Reshaping a nanobody against a DUF5655 protein

The nanobody in this exercise covers a patch on a DUF5655 domain-containing protein from Micrococcales. The patch takes in one face of a helix, the loop that follows it, the edge of a strand and a short stretch near the N terminus. No assay stands behind what follows: the structures and all effects on binding are a model's predictions.

The target sequence is: MTDEQRAWTVDDHLRDADPAHVELWRQVVALVEACGPVEVHAHKTTVTFAGTRRGFAGARPTRHGVDGFLDLQREVGPDPRIVHVSPYTKRLFVHRFRITSAADLDDEFAGWVREAYAVGAGAHLS

The starting nanobody is: QVQLVESGGGLAQAGGSLRLSCAASGRTSSDYMMAWFRQPPGKEREFVAAGNWLTGSTYYADSVKGRFTISRDNAKNTVYLQMNSLKPEDTAVYYCAAGRVLRSTREEYYSYWGQGTQVTVSS

Computed backbone of the complex, before any changes:
Amino acid sequence: MTDEQRAWTVDDHLRDADPAHVELWRQVVALVEACGPVEVHAHKTTVTFAGTRRGFAGARPTRHGVDGFLDLQREVGPDPRIVHVSPYTKRLFVHRFRITSAADLDDEFAGWVREAYAVGAGAHLS
Amino acid sequence: QVQLVESGGGLAQAGGSLRLSCAASGRTSSDYMMAWFRQPPGKEREFVAAGNWLTGSTYYADSVKGRFTISRDNAKNTVYLQMNSLKPEDTAVYYCAAGRVLRSTREEYYSYWGQGTQVTVSS
């Protein structure tokens, strides 16, 4: 089957991953869910999360832990959890993150997730 | 692509218990929020309970909290609704539903629906 015809699932990203990293991934998803209703989409490359207006985040388990992204209306300062920041539009910056332990999922990270959720609801459009 | 089949409905006495099952096939494993809705006679369909297979979170309508429990068996791809302390007001057709919107208690967020199973609670 071709990649474009294949229906990808969340399990495609989890079943061969380190169980500890799958658990970290579930904790990231719990932070996203805590923000409110969120749609989950599995793609070939990752699992993404969408609000009422657009996608705002994604995450997958990797050999390092959990790799993902958050769409924010600002650049966060230097932080070892943020691997790369790239402009997407004048008002949006894609922050690529890497989580290696449960300690990385602190109140500050949860705050970034809440900011991204607001983008998913269209906050950047006001 | 997702098929849902409910079972376990029937007649119960007030104060009794029933357990509903919803067998899912297709892509309902860890991808979906699974929920129970019910439609009482002559009324609109209403939310009962939901579970998130990815995080383990559960949500209940106020009218059933403490009496009903949603659970799942991952190996069987089956979601259950344990209904205890049944009341005549619980009489309804119970529907299983699945969707990709986590933390969802509104039916428009659910894309797949079972055919329903009748629950009747007599005094």

Residues are numbered sequentially along each chain, not by an antibody scheme. At the outset, the binder's CDR2 loop lies against the helix, where Asn52, Thr55, Ser57 and Tyr59 hydrogen bond to the target's Glu33. CDR3 pairs its backbone with the target's Val38 and Val40, and CDR1 touches the target's Thr9. Every swap is made in the binder, and each mutant is compared with the template, the best design so far.

What happens when Arg103 in CDR3 is changed to Leu? The mutant ranks far worse. Arginine lies against the target's Glu33 and Gly36 and hydrogen bonds to the backbone of Glu33 and Ala34, at the end of the helix. Carbonyls at a helix end tend to lack partners, which suits a positive hydrogen bond donor. Leucine's side chain cannot play that part, and the model no longer places the binder with confidence.

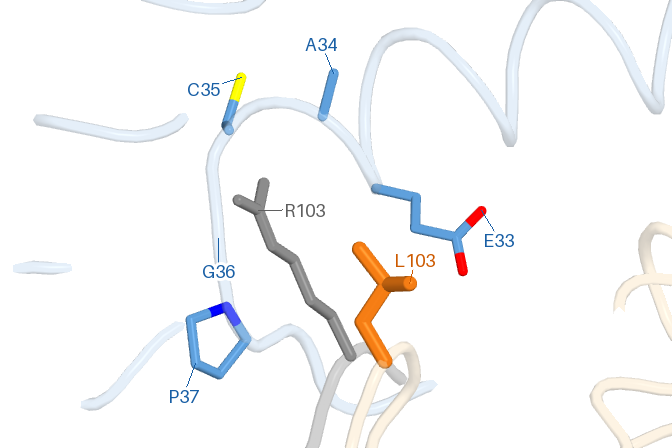
Arg103 to Leu beside the target's Glu33, Ala34 and Gly36, with the old side chain gray, the new one orange and target residues blue. The close-ups each come from a single predicted structure, whose polar contacts are dashed; the text counts only contacts that most of the models share.

How does Arg100 to Leu, also in CDR3, fare? It ranks lower. The backbone hydrogen bond to the target's Val40 survives, but the binder's Val101 loses touch with Pro37 and Glu39, and its Arg103 loses the bond to Glu33's backbone. The arginine side chain may help position the loop, or complement the acidic Glu39 nearby.

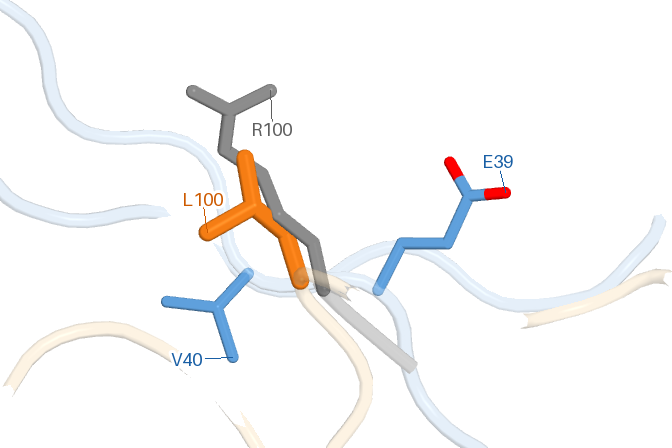
Arg100 to Leu, with the target's Glu39 and Val40.

What about Thr55 to Pro in CDR2? This mutant ranks far lower. Threonine rests on the target's Val29 and Ala30 while hydrogen bonding to Glu33, a good use of its methyl and hydroxyl groups. Proline has no donor and constrains the backbone, either of which might explain why no reliable pose emerges.

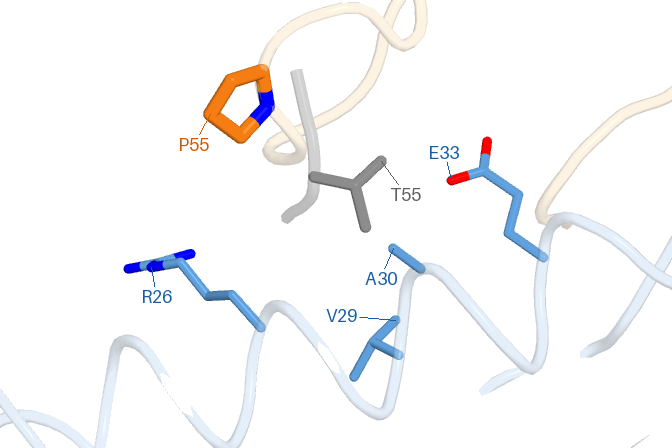
Thr55 to Pro, laid onto the earlier design's pose, with the target's Val29, Ala30 and Glu33.

What does Val101 to Trp do in CDR3? The ranking stays about level. Valine touches the target's Pro37, Val38 and Glu39, and tryptophan keeps these while reaching the target's Gly51 and Thr52. There seems to be room for a large ring, but the added contact brings no clear benefit, so valine stays.

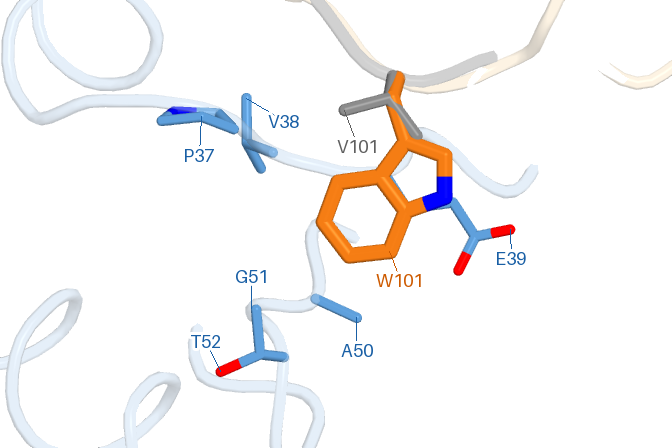
Val101 to Trp, with the target's Pro37, Val38, Glu39, Gly51 and Thr52.

Back in the template, what comes of Arg103 to Ala? The design ranks worse. Alanine still touches the target's Glu33 but gives up the bonds to the helix end and the contact with Gly36. In CDR2, Asn52 stops packing against Glu33 and Ser57 loses its bond to it. Both alanine and leucine lack arginine's donors, though the contacts do not show why leucine costs more.

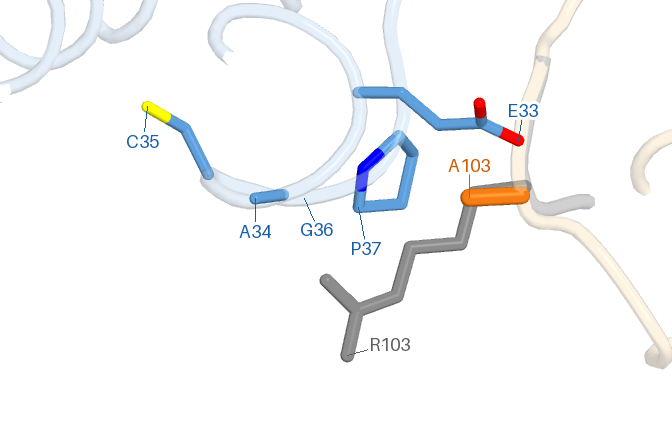
Arg103 to Ala, with the target's Glu33, Ala34 and Gly36.

How does the design respond to Thr55 to Asn? It ranks far worse, and its placement on the target becomes uncertain. Asparagine can donate hydrogen bonds, but it has a different reach and no methyl to lay against the target's Val29 and Ala30. Polarity alone appears insufficient here.

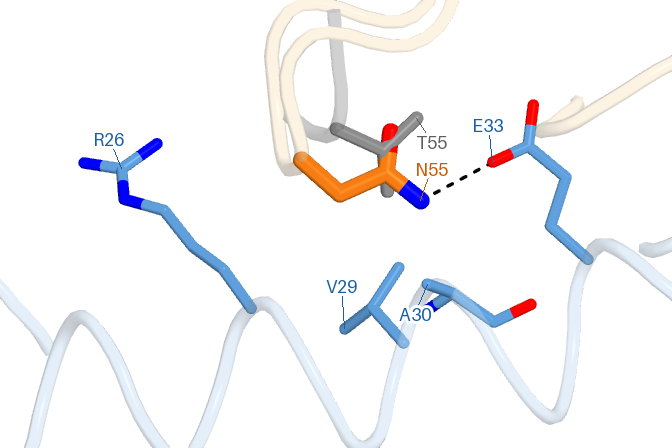
Thr55 to Asn, with the target's Val29, Ala30 and Glu33.

What follows from Arg100 to Val? The mutant falls far lower in the ranking. The backbone bond to the target's Val40 again remains, so the contacts do not explain the drop. Like leucine, valine removes a long, positive side chain from the neighborhood of Glu39.

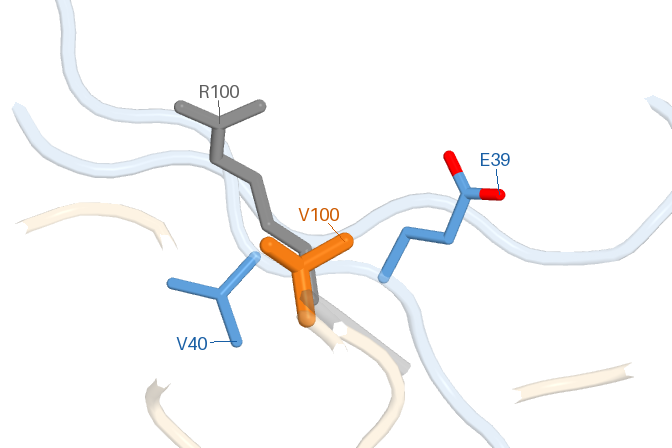
Arg100 to Val, with the target's Glu39 and Val40.

What is the effect of Tyr32 to Gly in CDR1? The mutant ranks better and becomes the template. Neither residue touches the target steadily, and elsewhere the binder's Asn52 merely stops packing against Glu33. Removing the ring may let the loops settle differently, but the contacts do not account for the gain.

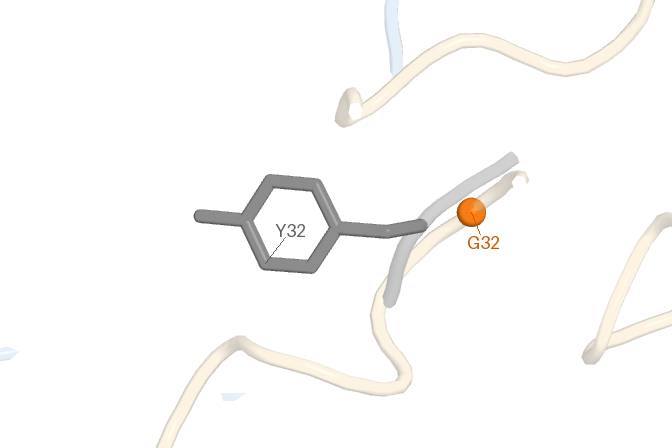
Tyr32 to Gly, with no target residue close enough to be drawn.

With Gly32 in place, how does Tyr59 to Arg in CDR2 compare? It ranks lower. Tyrosine hydrogen bonds to the target's Glu33, whereas arginine makes no lasting contact despite the opposite charges. The rigid ring probably holds its hydroxyl in position in a way the flexible arginine cannot match.

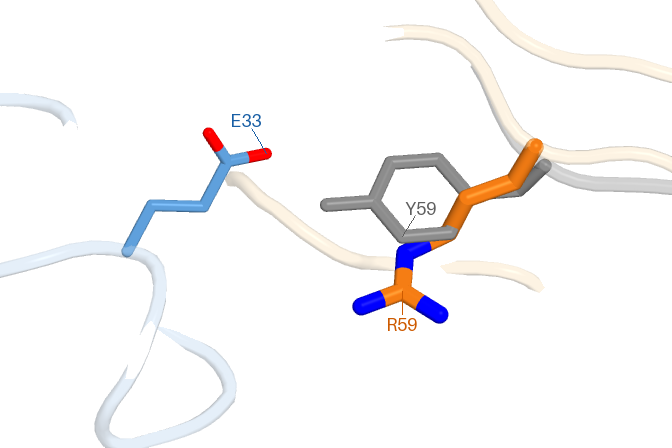
Tyr59 to Arg, with the target's Glu33.

Where does Tyr109 to Asn, in CDR3, leave the design? It ranks higher, and the swap joins Gly32 in the template. Neither side chain has a persistent partner on the target. The benefit may come through the shape of CDR3, although no contact confirms this.

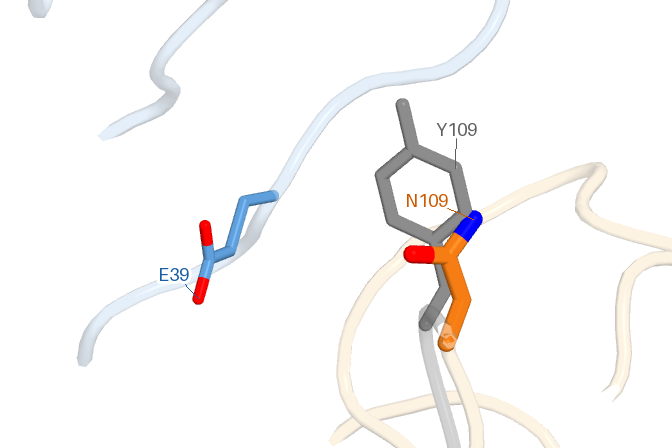
Tyr109 to Asn, with the target's Glu39.

What does Asn52 to Ser bring to CDR2? This mutant ranks better and is carried forward. Serine keeps the hydrogen bond to the target's Glu33. The binder's Thr55 and Leu102 gain packing against that glutamate, while Ser57 loses its bond to it. A smaller donor plausibly lets its neighbors close in around Glu33.

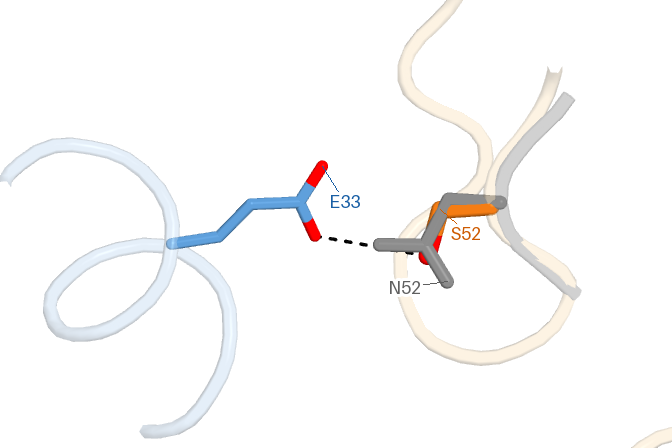
Asn52 to Ser, with the target's Glu33.

On the template carrying Gly32, Ser52 and Asn109, what happens with Asp31 to Gln in CDR1? The result ranks far worse. Aspartate sits against the target's Thr9 and Val10 and hydrogen bonds to Val10's backbone, and glutamine holds none of these contacts. A short, negative side chain often suits the exposed backbone NH groups at the start of a helix, which is likely its role here.

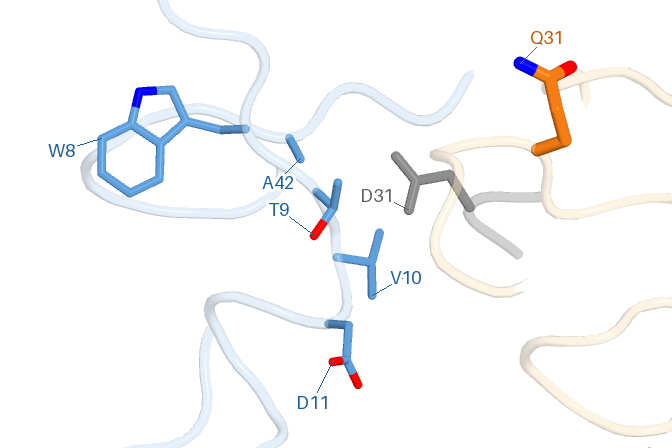
Asp31 to Gln, with the target's Thr9, Val10 and Asp11.

How does Thr55 to Phe turn out? It ranks far lower, with no dependable binding pose. In this template threonine nestles against the target's Val29, Ala30 and Glu33 and still hydrogen bonds to the last. Phenylalanine adds bulk and removes the hydroxyl. Together with proline and asparagine, it suggests a site that needs both threonine's compact shape and its donor.

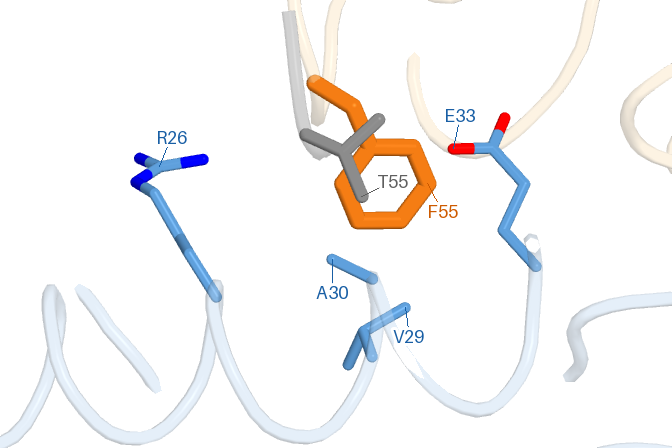
Thr55 to Phe, with the target's Val29, Ala30 and Glu33.

What results from Leu102 to Val in CDR3? The mutant ranks far worse. Both residues touch the target's Glu33, Val38 and Val40 and share a backbone bond with Val38, so the partners alone do not explain it. The shorter valine may fill the space between helix and strand less completely.

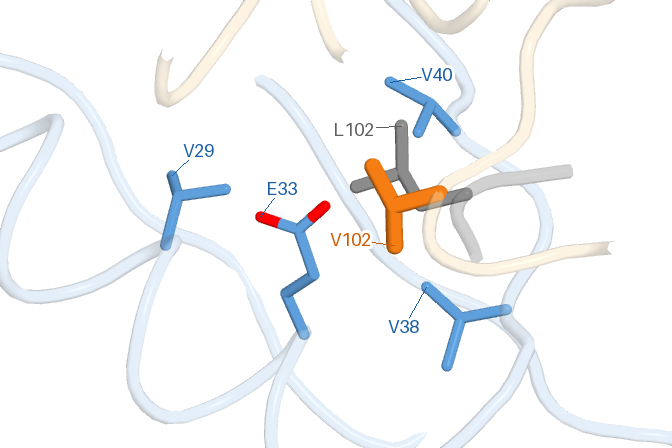
Leu102 to Val, with the target's Val29, Glu33, Val38 and Val40.

What does Ser57 to His do in CDR2? It ranks about the same, and serine is kept. Serine by now only grazes the target's Glu33, while histidine rests on Ala30. Neither contact seems to matter much at this edge of the interface.

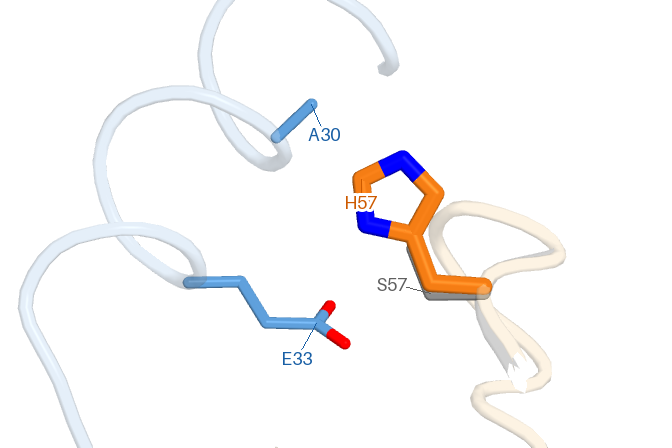
Ser57 to His, with the target's Ala30 and Glu33.

How does Arg100 to Glu compare with the template? It ranks far lower. The backbone bond to the target's Val40 persists, but the new negative charge lies close to Glu39, and repulsion probably contributes. Since uncharged leucine and valine also lose ground, arginine seems to offer something of its own.

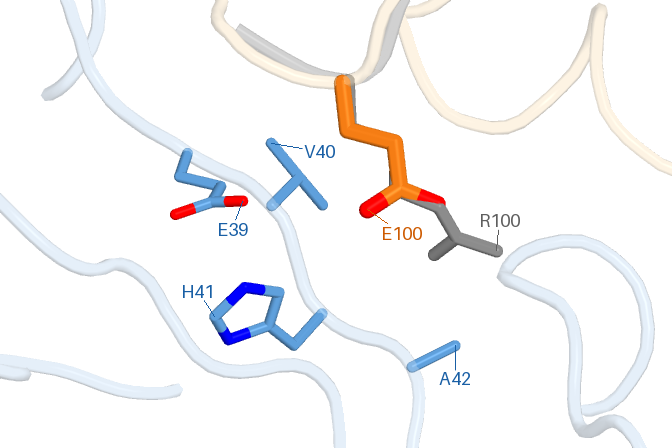
Arg100 to Glu, with the target's Glu39, Val40 and His41.

The best design combines Tyr32 to Gly, Asn52 to Ser and Tyr109 to Asn. It ranks far better than the start, and its interface is predicted with confidence.

Its sequence is: QVQLVESGGGLAQAGGSLRLSCAASGRTSSDGMMAWFRQPPGKEREFVAAGSWLTGSTYYADSVKGRFTISRDNAKNTVYLQMNSLKPEDTAVYYCAAGRVLRSTREENYSYWGQGTQVTVSS

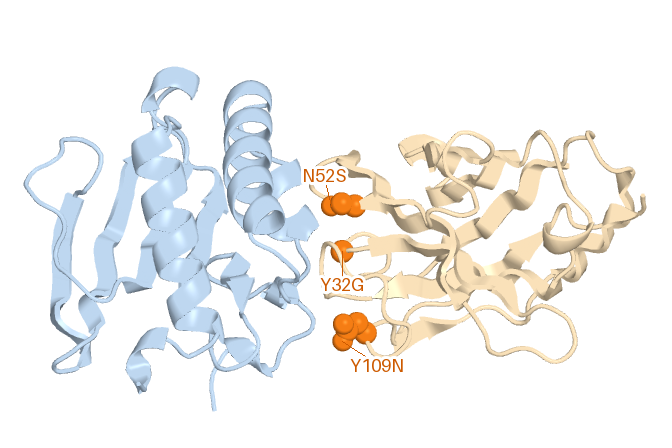
The whole final complex, with the target pale blue, the binder pale orange and the side chains that differ from the start as orange spheres.

For this target, the predictions favor surrounding Glu33 with well-placed hydroxyls from the binder's Ser52, Thr55 and Tyr59, and meeting the helix end with Arg103. Along the strand, they favor backbone pairing through Arg100 and Leu102, with a long, positive side chain at the first and leucine's nonpolar reach at the second. In CDR1 they favor the short, acidic Asp31 against the target's Val10. The modelled interface also has the binder's Leu54 on Val10, Trp25, Val29 and Val40, backbone bonds from Trp53 and Leu54 to Arg26, and a salt bridge from the binder's Arg27 to Asp12, though no mutant tests these.

Binder positions 57 and 101 tolerate the larger residues tried, without gain, while 32 and 109 rank better with smaller residues in place of tyrosine. The predictions argue against a negative charge near the target's Glu39, nonpolar replacements for the binder's Arg100 or Arg103, a shorter side chain at 102, glutamine at 31, arginine at 59, and any swap at 55 that gives up threonine's shape and hydroxyl.